# Designing a minibinder for a TIGR02391 family protein

The target is a TIGR02391 family protein from Gammaproteobacteria.

Target sequence: MEEFKKLVEITELDKKHQLLSRVTGYVPDLNKTHEALSEVTLNDEVPEHIRGQFNVVKNMGLYCYFFYALAPEVQLKTYTIIESALRLKAENAGIYGQKNRPLMLKKLLTHAVDKGWVTDGGFRHIDNPNSANEWCRSMINVISSLRNSQAHGSSLLVPDFYHHICVCADFLNQLYPKQVRI

Starting binder sequence: MTWQELLKELEELYNDKRAKGKATEDDVVVFEEGLWYTPFYLIFGMESAAKEFLSDAIKWFKENPN

All structures and binding effects described here are computed predictions that only experiments could confirm.

## The binder's second and third helices

What happens when the starting binder takes two substitutions in helix 2, Val30 to Met and Phe40 to Trp?

The design is predicted to bind worse, so the starting sequence remains the current lead. Both side chains grow, but neither binder can be placed reliably on the target, so there are no contacts to explain the result.

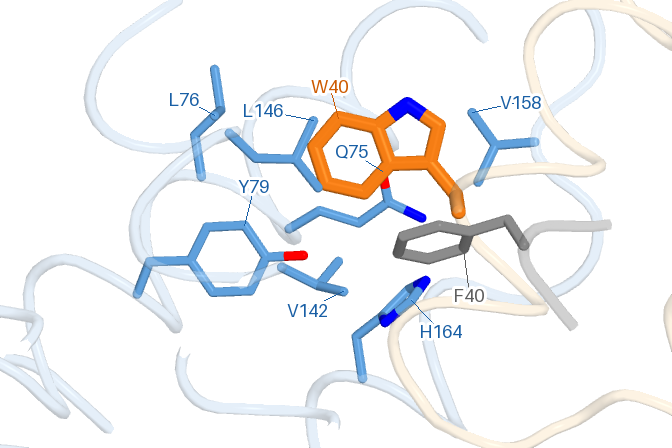
Phe40 to Trp, with the old side chain in gray, the new one in orange and target residues, including Gln75, Tyr79 and His164, in blue. The close-ups each come from a single predicted structure, whose polar contacts are dashed; the text counts only contacts that most of the models share.

How does the binder fare with Phe53 to Gln, in helix 3?

The calculation disfavors it. An aromatic ring gives way to a polar amide, which could cost hydrophobic packing within the binder or against the target. The binding position is uncertain before and after, so this is only conjecture.

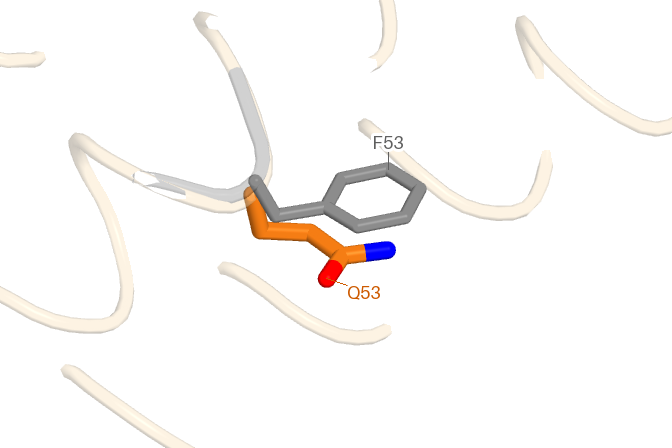
Phe53 to Gln, with the old binder laid onto the new pose and no target residue near enough to draw.

What does Phe44 to Leu do in helix 2?

This design is expected to be a weaker binder. Leucine keeps the position hydrophobic but offers less surface than the ring. That may matter, though there is still no dependable model of the complex in which to check.

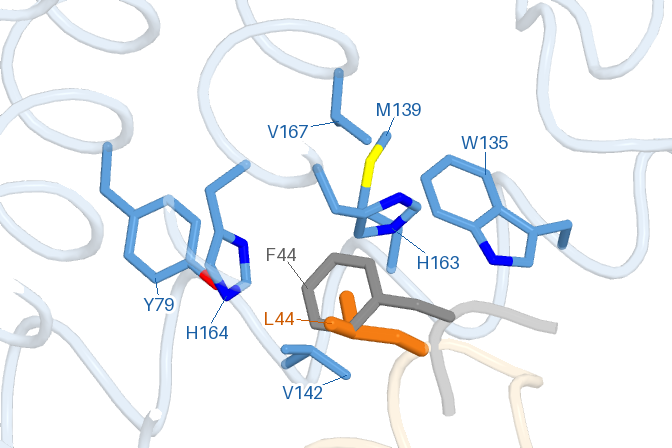
Phe44 to Leu, shown with target residues including Trp135, His163, His164 and Val167.

Back in helix 3, what is the effect of Trp60 to Val?

It is predicted to bind worse, and the starting sequence stays in place. Valine is much smaller than tryptophan and less suited to a helix. Either could contribute, but neither design docks convincingly enough to tell.

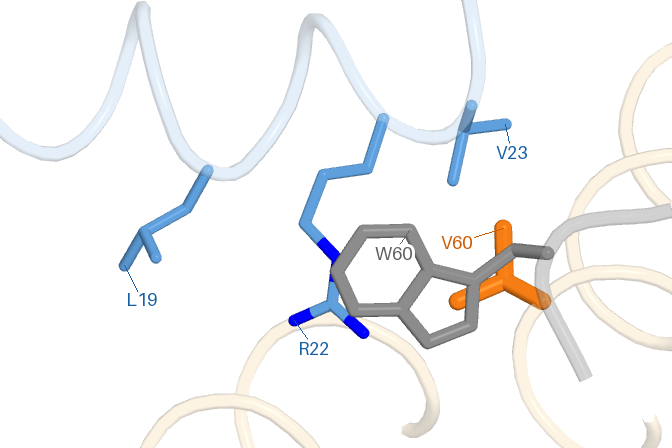
Trp60 to Val beside the target's Leu19, Arg22 and Val23.

What follows from Tyr37 to Arg, in the middle of helix 2?

The design is predicted to bind far better and becomes the current lead, so Arg37 is carried forward. With tyrosine the binder has no well-defined placement. With arginine it has one, in which Arg37 forms a hydrogen bond to the target's Tyr68. A long, flexible hydrogen-bond donor plausibly helps to set the helix in position.

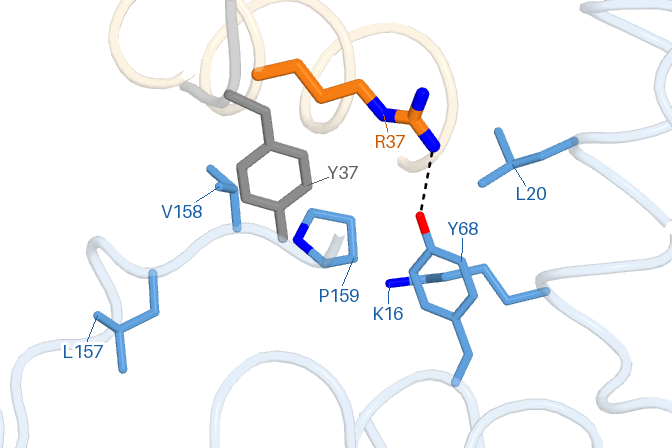
Tyr37 to Arg among target residues including Lys16, Leu20 and Tyr68.

## Along helix 2 and its neighbors

With Arg37 in place, how does Phe40 to Val compare?

It is predicted to bind about as well, and the current lead is kept. Phe40 rests against the target's Val158, His163 and His164, whereas valine meets Leu156 and Val158. The ring appears dispensable, perhaps because one hydrophobic contact can stand in for another.

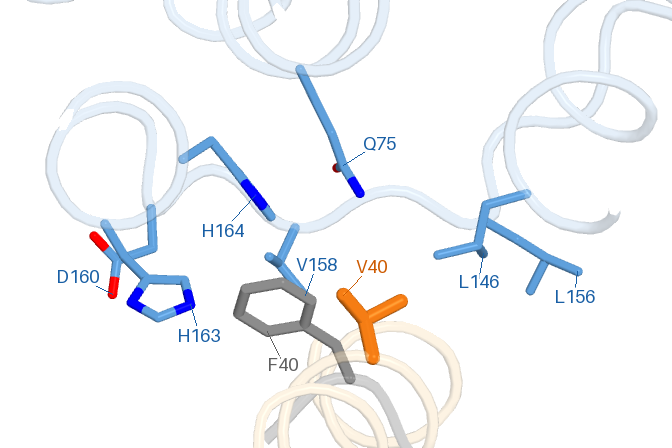
Phe40 to Val, with target residues including Leu156, Val158, His163 and His164.

Near the start of helix 2, what comes of Asp26 to Ala?

The substitution is disfavored by the calculation and is dropped. Alanine touches the target's Leu19, as aspartate does, but the binder's Val30 loses its own contact with Leu19. This suggests a subtle shift in how that end of the helix sits.

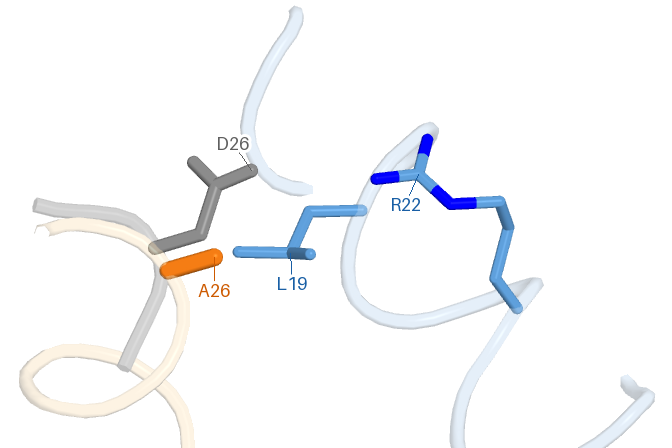
Asp26 to Ala next to the target's Leu19 and Arg22.

What if Asp26 to Ala is combined with Met46 to Lys, in the loop after helix 2?

The pair is expected to give a weaker binder than the current lead. Met46 lies against the target's His163, while Lys46 hydrogen-bonds to it and forms a salt bridge with the target's Asp160. At the other end, Ala26 keeps contact with the target's Leu19 and Val30 again loses it. The new polar contacts are not enough to rescue a design carrying Ala26.

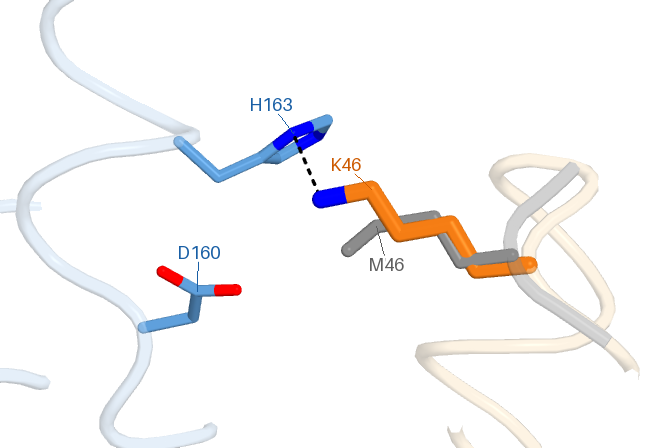
Met46 to Lys with the target's Asp160 and His163.

How does the binder respond to Glu33 to Asp, in helix 2?

It is predicted to bind far worse. Glu33 nestles against the target's Leu20 and Tyr68 and hydrogen-bonds to that tyrosine, but with Asp33 the binder no longer has a reliable placement. The charge is unchanged, so reach is the likely issue, as aspartate is a methylene group shorter. Its lower helix propensity may add to the cost.

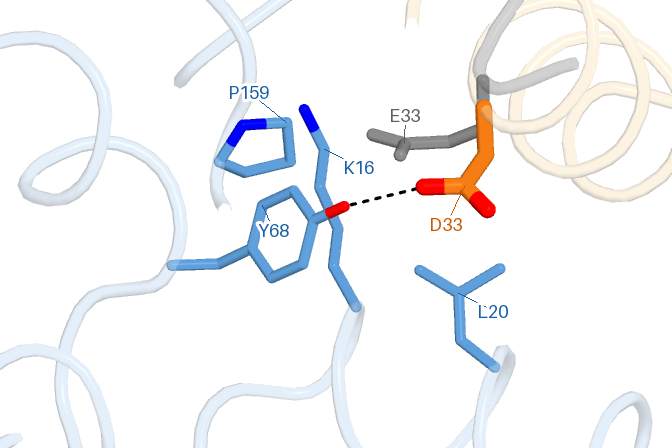
Glu33 to Asp, shown with the target's Lys16, Leu20, Tyr68 and Pro159.

What results from Trp36 to Lys in helix 2 together with Asp56 to His in helix 3?

Predicted binding is essentially unchanged, and neither substitution is kept. Trp36 only grazes the target's Ser155, Leu156 and Leu157, while Lys36 lies against Leu157. His56 meets the target's Val23 and Thr24 just as Asp56 does. Both positions seem tolerant, although opposing effects could be cancelling.

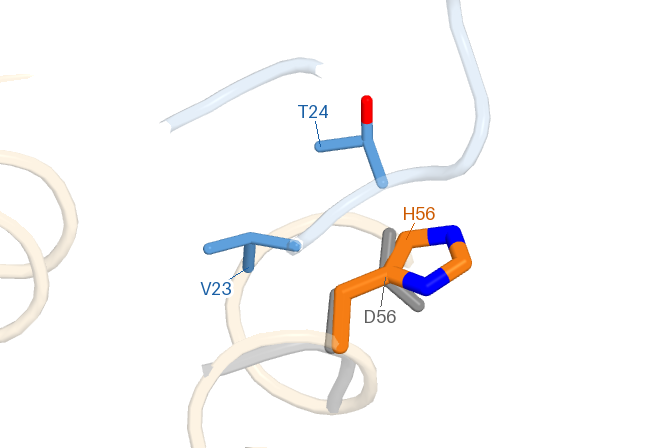
Asp56 to His beside the target's Val23 and Thr24.

## The end of helix 2 and the adjoining loop

How do Phe40 to His and Ile43 to Ala fare together?

The calculation finds little difference, so the current lead stands. His40 trades the phenyl ring's packing for contact with the target's Leu157 and Pro159 and a hydrogen bond to His164. Ala43 still touches the target's Val142 but lacks Ile43's backbone hydrogen bond to Trp135. Meanwhile the binder's Phe44 leaves the target's His163 and picks up Val142. Gains and losses may balance, but the two substitutions cannot be judged separately.

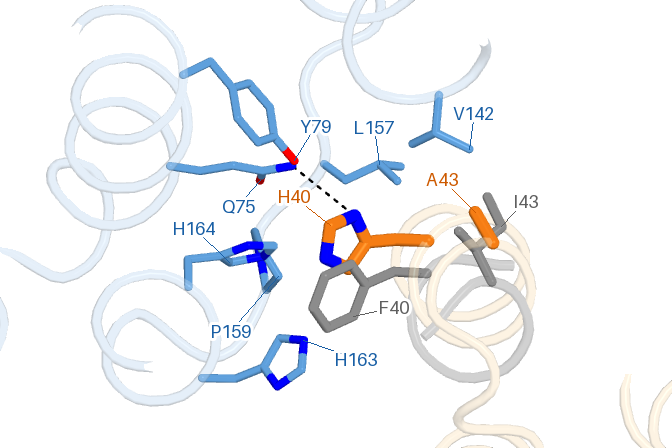
Phe40 to His and Ile43 to Ala among target residues including Val142, Leu157, Pro159 and His164.

What is the effect of Tyr41 to Ile?

A weaker binder is expected. Tyr41 makes only glancing contact with the target's Asp160, and isoleucine makes no consistent contact with the target. So small a loss hardly explains the result, and the tyrosine may instead support the binder's own fold.

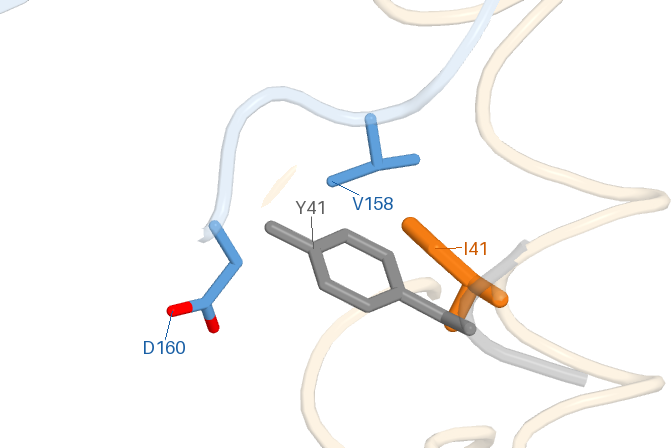
Tyr41 to Ile near the target's Val158 and Asp160.

What happens with Ile43 to Phe in helix 2 plus Ser48 to Asp in helix 3?

This design is favored by the calculation and becomes the current lead, carrying both substitutions forward. Phe43 keeps the backbone hydrogen bond to the target's Trp135 and extends its packing from Val142 to Trp135 and Met139 as well. The binder's Phe44 gives up Trp135 and Met139 and gains the target's His125 and Val167. Residue 48 has no lasting target contact in either form. Fuller coverage of this hydrophobic patch by the neighboring rings is the likelier explanation, though neither substitution is tested alone.

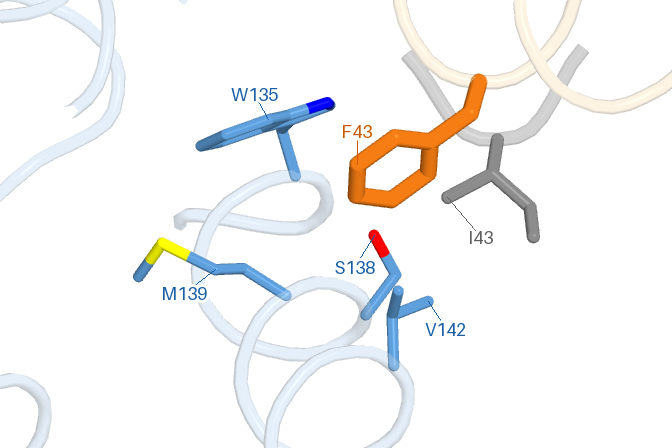
Ile43 to Phe with the target's Trp135, Ser138, Met139 and Val142.

In this new background, what does Phe44 to Ser do?

The design is predicted to bind worse. Phe44 fits against the target's His125, His163, His164 and Val167, whereas serine merely brushes His163. The binder's Phe43 also loses the target's Met139, and its Met46 loses His163. The ring thus seems both to fill its own site and to steady its neighbors, consistent with the earlier result for leucine.

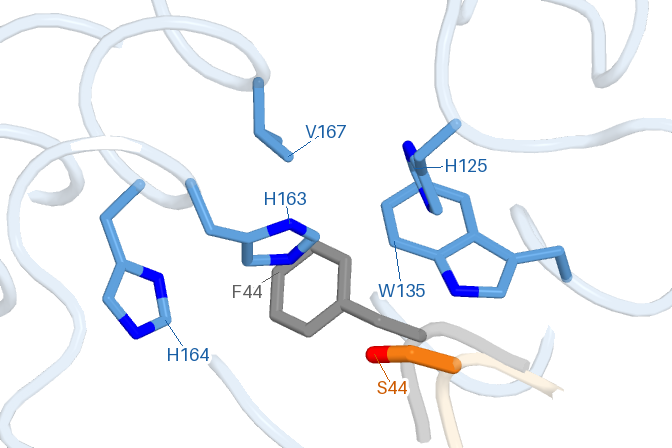
Phe44 to Ser among the target's His125, Trp135, His163, His164 and Val167.

How does the binder fare with Val30 to Ser and Phe43 to Val, toward opposite ends of helix 2?

It is expected to be a far weaker binder. In the current lead, Val30 contacts the target's Leu19 and Val23, and Phe43 covers Trp135, Met139 and Val142. The variant cannot be positioned with confidence. Trimming hydrophobic surface at both patches probably leaves too little to hold the helix, but each substitution's share is unknown.

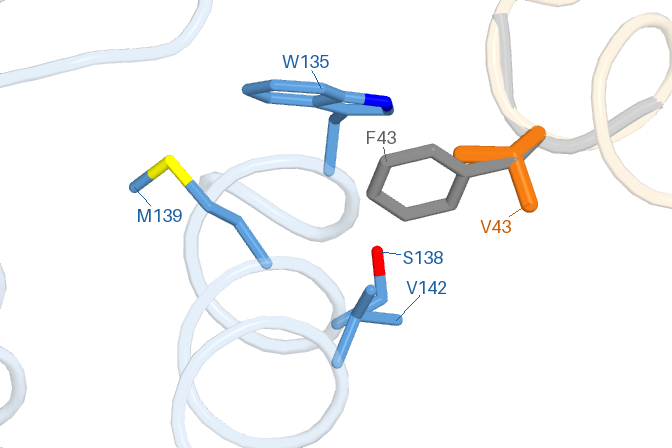
Phe43 to Val, with the variant laid onto the earlier design's pose beside the target's Trp135, Ser138, Met139 and Val142.

What comes of pairing Tyr41 to Lys with Met46 to Tyr?

The calculation disfavors the pair. Lys41 turns a faint contact with the target's Asp160 into a salt bridge, and Tyr46 lies against His163 as methionine does. The binder's Phe40 and Phe44 also gain the target's Leu156 and Trp135, respectively. These contacts do not account for the decline. Exposed salt bridges often contribute little, and losing Tyr41 may be costly, as the isoleucine design suggests.

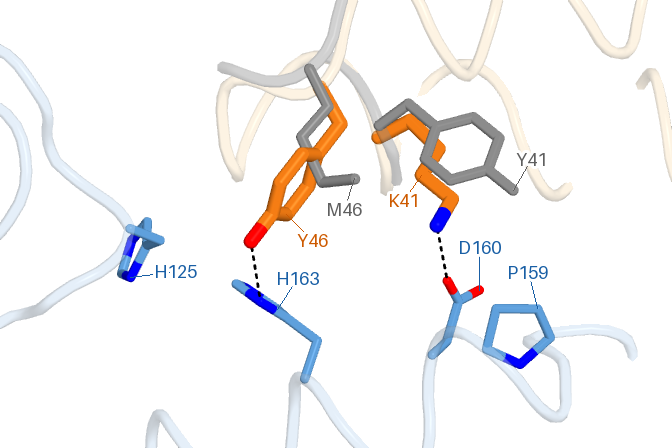
Met46 to Tyr and Tyr41 to Lys with the target's His125, Pro159, Asp160 and His163.

How does Phe40 to Asn compare with the current lead?

It is predicted to bind better and takes over as the current lead. Phe40 presses against the target's Val158, Asp160, His163 and His164, and asparagine replaces that packing with a hydrogen bond to His164. A small amide may suit these partly polar surroundings better than a hydrophobic ring. His40 also bonds to His164 without a predicted gain, but it comes paired with Ala43, which could mask a benefit.

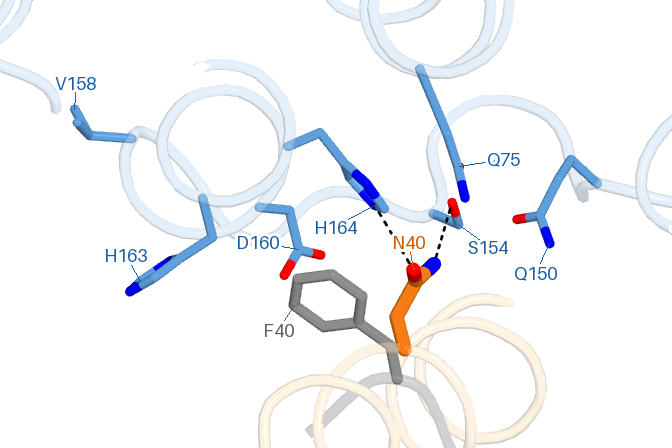
Phe40 to Asn among target residues including Val158, Asp160, His163 and His164.

## The whole interface

The Asn40 design is the best of the series and is predicted to bind far better than the starting sequence, with a confidently modelled interface. It carries Tyr37 to Arg, Phe40 to Asn, Ile43 to Phe and Ser48 to Asp.

Final binder sequence: MTWQELLKELEELYNDKRAKGKATEDDVVVFEEGLWRTPNYLFFGMEDAAKEFLSDAIKWFKENPN

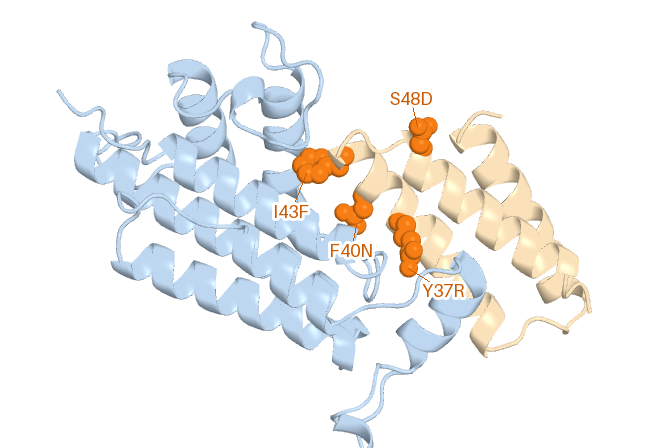
The final complex, with the target in pale blue, the binder in pale orange and the side chains that differ from the start as orange spheres.

The predictions favor a binder whose helix 2 has a polar center between two hydrophobic patches. In the center, the long side chains of Glu33 and Arg37 hydrogen-bond to the target's Tyr68, and the compact Asn40 bonds to its His164.

At one end, the calculation favors aromatic rings: Phe43 against the target's Trp135, Met139 and Val142, and Phe44 against its His125, His163, His164 and Val167, with the binder's Met46 alongside. At the other, the binder's Asp26, Val29, Val30, Phe53, Asp56 and Trp60 cover the target helix bearing Leu19, Leu20, Val23 and Thr24, while Glu52 hydrogen-bonds to the target's Tyr26. Large aromatic side chains appear preferable at binder positions 53 and 60, although that evidence comes from designs with uncertain placement.

The predictions argue against shortening Glu33, shrinking Phe44, trimming Val30 and Phe43 together, or giving up Asp26 or Tyr41. They also give little reason to pursue salt bridges to the target's Asp160, since both designs that add one, each alongside another substitution, are predicted to bind worse.